The target was the peptidase C39-like domain-containing protein from Massilia sp. KIM.

Target sequence: MARYQQTFTNSCGAASLMCAASELGVDHLPKRGLWSTREPGTPITGNTTEVYEALRGWDSKPYENALVSGQAKVEKAIYAVTSGDMASYSLPSRVIAAARLMGLDVKMYAAPGAYKSLLQWLYKDQLQACEDQGITILHTASPGPTGAERELVIVSTFKIGLHYVLRRPLNGQSPFEYMDPADGGEYRDFESMNTWSKCYERTGISFILSRP

Starting minibinder sequence: SEERERELEQLGERIREIGMELHANGGPDSADLFEELVEVLEEFRDKTDDEDLREIAQEVIEFAREKLEEM

The two are predicted to dock like this:
């Protein structure tokens, strides 16, 4: 999919991950209990209950159905897993876990200076939580995605908020390096994405996603 | 002290909440949020004994005040 506007206030991480996974050719989320099977899991546009159960701890309460696209149901399922409360930002460590459940390889970058911000203090446990997932944090600037890679870039909003955007290869099929799930807009570069009201700053933290 | 650390964590939680509200409501109604952010950050700055955090908090206070002046 080329672009997607998030349907929940703070679901940018889930929306960005869903779009990256779809662009990388992930057609289905894994079914609960089918870790070793080749059978396709729940489609990205498929049954929300199965996706929900596959991506987070069991919650037997049914969701109220809403008139949403199949993508919004997939976004919701990913958001439930990555935020834990369907209200907060998707946590970086949970985004790694969700991406791996989708069958993606994850490389995490933390550029020099990424640890010297109020945002780092506000979310100080997340770098360790990412390492606890078994990932080695690469302490260099991201080289950007190449070929069949996609990148989730973590930016701050208003110096204190946390936001995710999708970054694409410059040599890819799309002329738009960025897709911002906040508005569903596509942008040629970071500067054009960072319109007057957004106040985005790169944190230096990002995830490059690929298929094994 | 443990009491000071608890107060700092409570202030941090409020800062995170303000950040999420600004994400949701970044239009004309955000002035109240920036005013509260300044107040919370001033208290955070005054309570922390970390000089780097104090300087960082001051930078965000100045940013928030500039945003208020633009409104």
């Amino acid at each position: 999919m080329a672009r997607y506007q998030q349907t929940f206030t703070n679901s940018c991480g889930a929306a960005s991950l869903m779009c990256a996974a779809s662009e990388l050719g992930v057609d289905h989320l894994p079914k609960r209990g089918l870790w070793s099977t080749r059978e396709p899991g729940t489609p990205i546009t498929g049954n929300t209950t199965e996706v929900y159960e596959a991506l987070r701890g069991w919650d037997s309460k049914p969701y109220e159905n809403a008139l949403v696209s199949g993508q919004a149901k997939v976004e919701k399922a990913i958001y439930a897993v990555t935020s834990g409360d369907m209200a907060s930002y998707s946590l970086p460590s949970r985004v790694i876990a969700a991406a791996r459940l989708m069958g993606l390889d994850v490389k995490m970058y933390a550029a020099p200076g990424a640890y010297k911000s109020l945002l780092q203090w506000l979310y100080k446990d997340q770098l360790q939580a990412c390492e606890d997932q078994g990932i080695t944090i690469l302490h260099t600037a991201s080289p950007g995605p190449t070929g069949a890679e996609r990148e989730l870039v973590i930016v701050s909003t208003f110096k204190i908020g946390l936001h995710y955007v999708l970054r694409r290869p410059l040599n890819g099929q799309s002329p738009f390096e960025y897709m911002d799930p906040a508005d569903g807009g596509e942008y040629r570069d970071f500067e054009s994405m960072n319109t007057w009201s957004k106040c985005y700053e790169r944190t230096g933290i990002s995830f490059i996603l690929s298929r094994p | 002290s443990e009491e000071r650390e608890r107060e700092l964590e409570q202030l941090g939680e409020r800062i995170r909440e303000i950040g999420m509200e600004l994400h949701a409501n970044g239009g004309p109604d955000s002035a109240d949020l920036f005013e509260e952010l300044v107040e919370v950050l001033e208290e955070f700055r005054d309570k922390t004994d970390d000089e780097d955090l104090r300087e960082i908090a001051q930078e965000v206070i100045e940013f928030a005040r500039e945003k208020l002046e633009e409104m």

All structures and binding effects described here were predicted by computation, not measured.

In the first mutant, L22→A, I56→W and F63→V were predicted to disfavor binding relative to the starting design, which remained the baseline. Binder L22 had rested against target F158, which alanine no longer reached. V63 kept F158 but lost the phenylalanine's contacts with target K159 and C199, while W56 traded target S117 for I160. Stripping nonpolar surface from around F158 probably contributed, although the substitutions could not be judged separately.

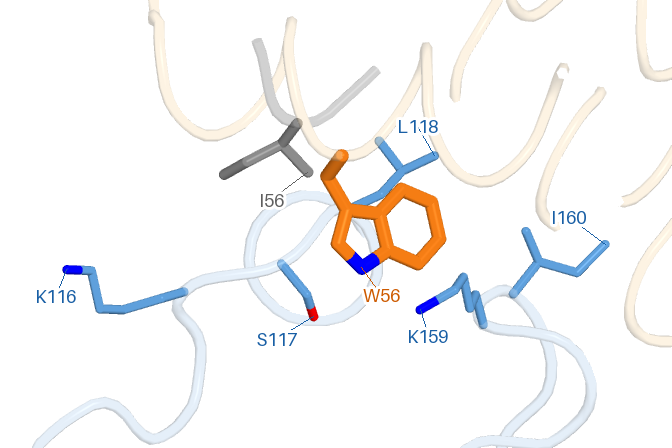
Binder I56→W, with the old side chain in gray, the new one in orange, and target K116, S117, L118, K159 and I160 in blue. Throughout, dashed lines are the polar contacts of just the one model drawn; the text goes by what most predictions agree on, which may be fewer bonds.

The computed affinity of the L22→M, L37→W and F44→V mutant sank below the baseline. Binder M22 and W37 each reached both target F158 and I160, and the smaller V44 still met target W121. The salt bridge from binder E9 to target K124 disappeared. With the nonpolar contacts kept or extended, the cause of the decline was unclear.

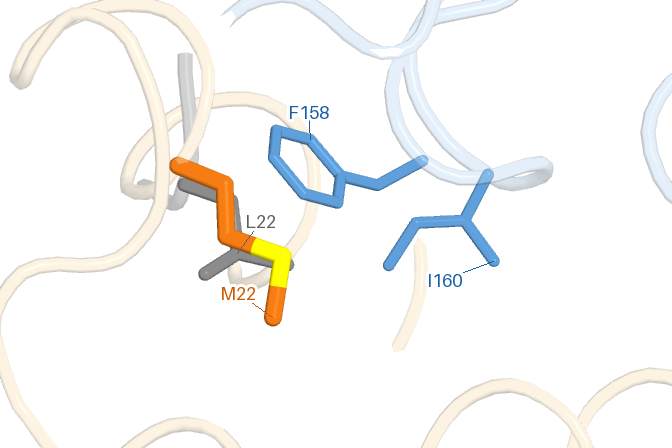
Binder L22→M beside target F158 and I160.

Set against the baseline, the A24→Y, L53→Y and I56→K mutant came out far behind in predicted affinity. No reliable bound arrangement emerged. Previously, binder A24 had grazed target T9, L53 had leaned on target W121, and I56 had covered target S117 and L118. Bulky tyrosines or a new positive charge may have fitted poorly there.

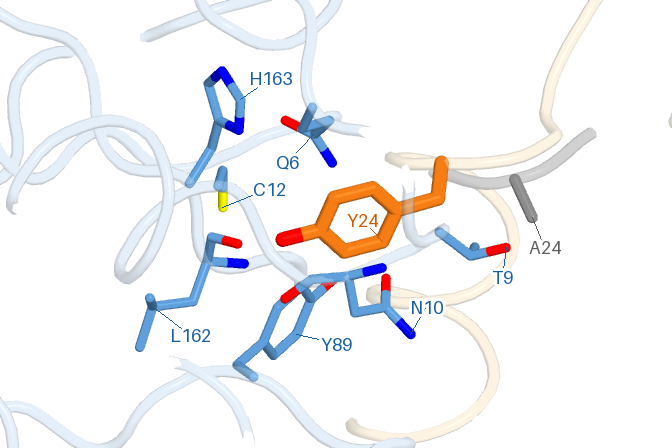
Binder A24→Y laid onto the earlier design's pose, near target T9, N10, Y89 and H163.

The binder was next modified through R16→K, G19→V and A24→V, and its predicted affinity fell sharply. This mutant could not be placed with confidence either. In the baseline's first helix, R16 had hydrogen-bonded to the backbone of target L122, and the backbone of G19 to target Y89. Glycine allows a close approach that a branched valine might have blocked.

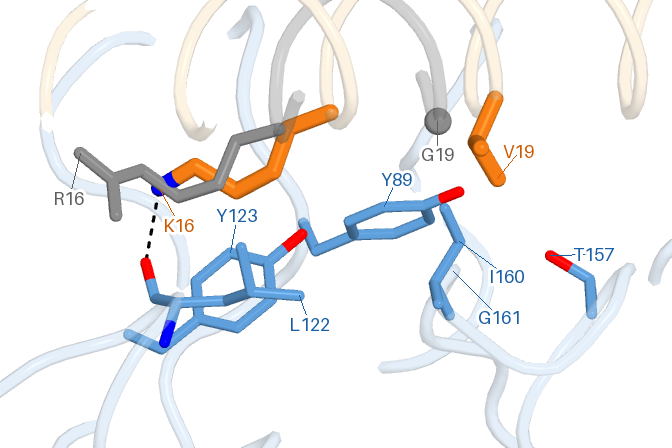
Binder G19→V and R16→K, with target Y89, L122, Y123 and I160.

What M20→P, G26→A and M71→L produced was tighter predicted binding. Neither of the binder's loop residues G26 and M71 had held a steady contact, but A26 now lay against target F158 and S197, and L71 against target W196. P20 kept target N10 and Y89 while releasing S88. Binder G19 lost its hydrogen bond, whereas H23 gained contacts with target T157 and Y200, including a hydrogen bond to the latter. The added packing on aromatic side chains plausibly helped, and all three substitutions entered the baseline.

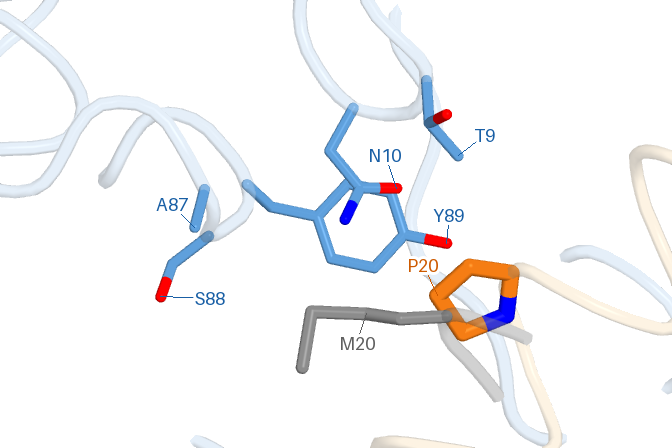
Binder M20→P near target N10, S88 and Y89.

Together, I15→L, L41→K and E70→D kept predicted binding about steady and were not carried forward. Binder I15 had contacted target L122 and I160, but leucine only brushed I160. The shorter D70 lost the glutamate's hydrogen bond to target W196, and the E9 salt bridge also went. Meanwhile K41, replacing a leucine that had skimmed target L118, hydrogen-bonded to target Q120. Gains and losses may have cancelled.

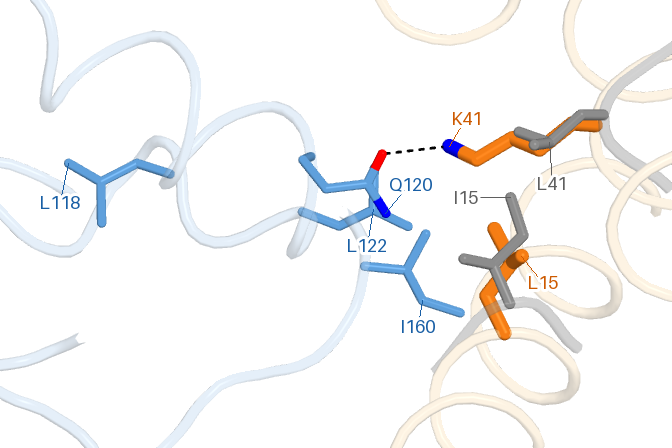
Binder I15→L and L41→K, with target L118, Q120, L122 and I160.

Within the binding region, E9→I, F34→W and F44→L were predicted to disfavor binding, so the baseline stood. Isoleucine could not replace the salt bridge to target K124. W34 and L44 kept their respective target partners, F158 and W121, but binder L22 came away from F158 and binder I18 from target I160. Since the previous mutant had tolerated losing the salt bridge, disturbed packing seemed the likelier explanation.

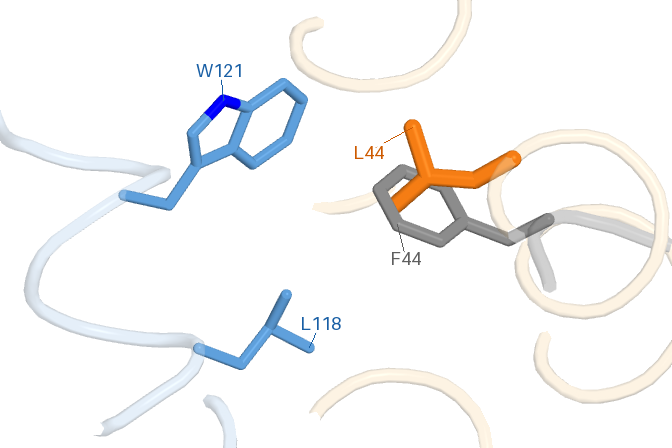
Binder F44→L beside target L118 and W121.

For the E9→S, H23→V and F63→N mutant, modelled affinity dropped far below the baseline, with no dependable complex to inspect. Binder H23 had sat among target T157, H163 and Y200, and valine offered neither its ring nor its side-chain hydrogen bond. Asparagine put a small polar group where F63 had covered target F158, K159 and C199, and serine removed the charge facing K124. Weakening several sites at once probably proved too much.

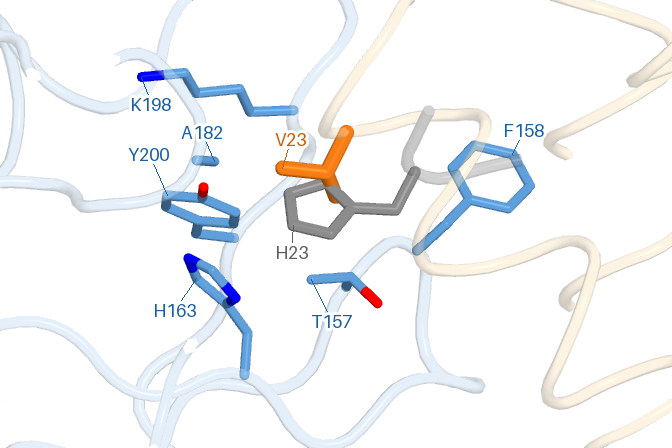
Binder H23→V among target T157, F158, H163 and Y200.

The predicted affinity of the D32→P, E43→D and I56→D mutant came out far ahead of the baseline. Binder positions 32 and 43 had no lasting target contact before or after. Where I56 had simply rested on target S117 and L118, D56 hydrogen-bonded to both backbones and to the S117 side chain, while still touching L118. Binder D52 and L53 also engaged this segment, although P20 left target N10 and Y89.

Target S117 and L118 lay at the start of a helix, where free backbone NH groups tend to welcome a carboxylate. Capping by D56 was therefore the most plausible explanation, though indirect effects of the other substitutions could not be excluded. All three joined the baseline.

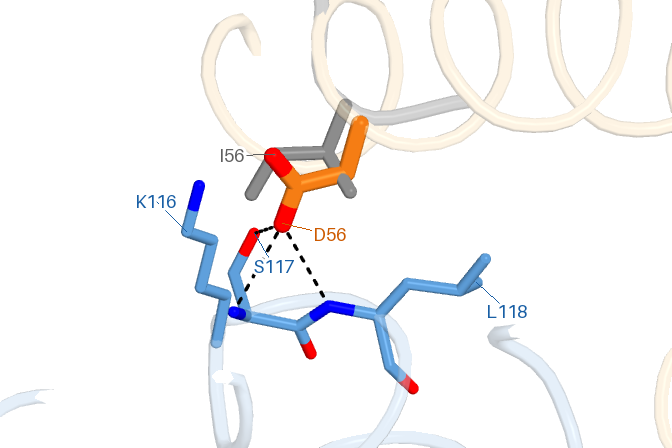
Binder I56→D beside target K116, S117 and L118.

When the binder was modified through L22→P, F44→M and E70→L, its computed affinity fell steeply. The binder shifted on the target, and P22 lost the leucine's contact with target F158. M44 kept target W121 but not L118, and L70 met target W196 without a hydrogen bond. Proline may have distorted the first helix, which would fit binder L8 and E9 leaving W121 and I18 leaving target I160. The baseline was kept.

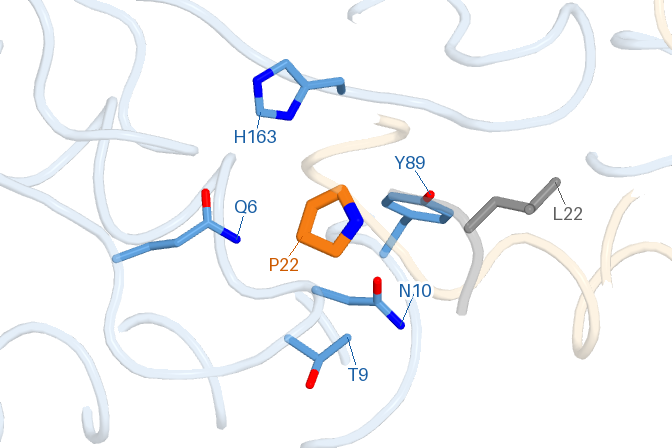
Binder L22→P, with the old binder laid onto the new pose, near target T9, N10, Y89 and H163.

What H23→M, V60→I and E70→K yielded was weaker modelled binding, and they were set aside. M23 touched target T157, F158 and Y200 but lacked the histidine's contact with H163 and its hydrogen bond to Y200. Binder positions 67 and 70 both lost target W196. I60 added target I160 to the valine's contact with K159, apparently too little to compensate.

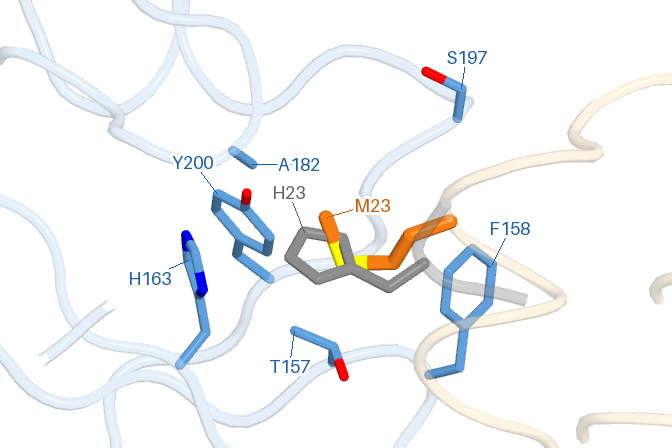
Binder H23→M among target T157, F158, H163 and Y200.

Next, I15→L, A57→I and V60→Y lowered predicted binding relative to the baseline. L15 kept target L122 but lost I160. In the binder's third helix, I57 pressed on target L118, which alanine had only grazed, and Y60 spread beyond target K159 to L118 and I160. However, binder D52 lost its backbone hydrogen bond to target S117, and D56 no longer lay against L118. The extra bulk may have crowded the capped end of the target helix.

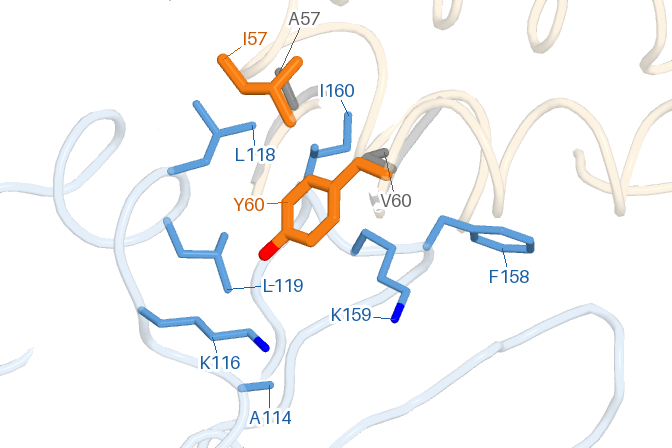
Binder V60→Y and A57→I, with target L118, K159 and I160.

The substitutions A26→I, L53→F and A57→K were predicted to disfavor binding strongly, and no trustworthy placement was found. In the baseline, A26 had fitted against target F158 and S197, L53 against target S117, L118 and W121, and A57 near L118. Every replacement was larger, and lysine brought charge toward a nonpolar surface, so poor fit was a reasonable but unconfirmed explanation.

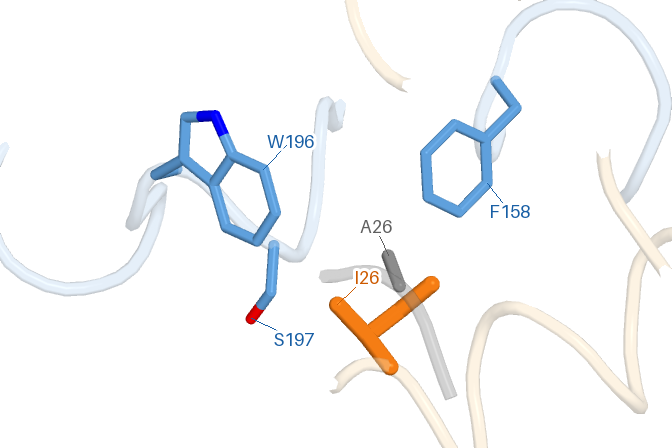
Binder A26→I beside target F158, W196 and S197.

The expected affinity of the L22→W, H23→Y and D56→Q mutant sank far below the baseline. W22 added target I160 to its F158 contact, but Y23 lost target H163 and Y200, and binder A26 came away from target F158 and S197. Q56 hydrogen-bonded to the backbones of target K116 and L118, yet neither it nor binder D52 bonded to S117 any longer. A longer, neutral amide was probably a poorer cap, and the larger rings may have displaced the neighboring binder loop.

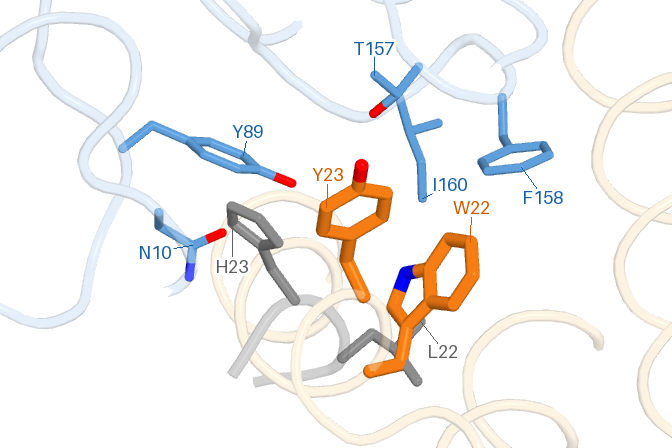
Binder H23→Y and L22→W, with the old binder laid onto the new pose, near target T157, F158 and I160.

Compared with the baseline, the I15→L, R16→N and L22→I mutant came out behind in predicted affinity. L15 and I22 kept their predecessors' target partners, although binder I18 lost target I160. R16 had stretched along target L122 and Y123 and hydrogen-bonded to the L122 backbone, whereas asparagine scarcely reached either. That lost reach probably mattered, and a new salt bridge from binder E59 to target K159 did not rescue the mutant.

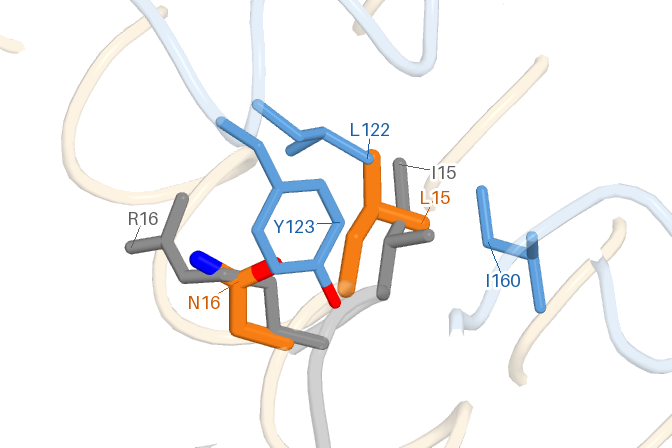
Binder R16→N and I15→L, with target L122, Y123 and I160.

The best design overall carried M20→P, G26→A, D32→P, E43→D, I56→D and M71→L. It was predicted to bind far better than the starting design, with a confidently modelled interface.

Final sequence: SEERERELEQLGERIREIGPELHANAGPDSAPLFEELVEVLEDFRDKTDDEDLREDAQEVIEFAREKLEEL

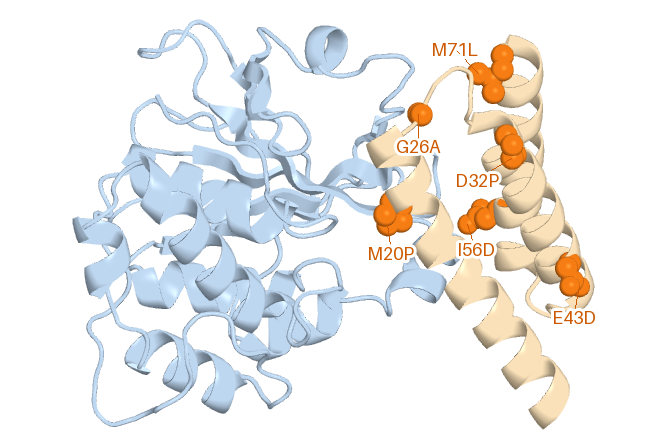
The whole final complex, with the target in pale blue, the binder in pale orange and the side chains that differ from the start as orange spheres.

Against this target, the predictions favored broad nonpolar packing with well-placed hydrogen bonds, although every substitution came in a group and individual roles remained inferences. The preferred polar anchors were a short carboxylate at binder position 56, capping the target helix at S117 and L118, and histidine at 23, bonding to target Y200 beside T157 and H163. A long arginine at binder position 16 reached target L122 and Y123.

Around these anchors, the favored binder enclosed target F158 with L22, F34, F63 and a small A26. It covered target I160 with the aliphatic I15, I18 and L37, and target L118 and W121 with F44 and L53. At its far end, K67, E70 and L71 gathered around target W196.

The predictions disfavored mutants that replaced binder R16, L22, H23 or D56, gave up the aromatic rings at 44 or 63, or put bulkier residues in place of G19, A24, A26, L53, A57 or V60. More hydrophobic contact did not reliably help: the largest predicted gain accompanied the exchange of an isoleucine for an aspartate where the target offered backbone hydrogen bonds.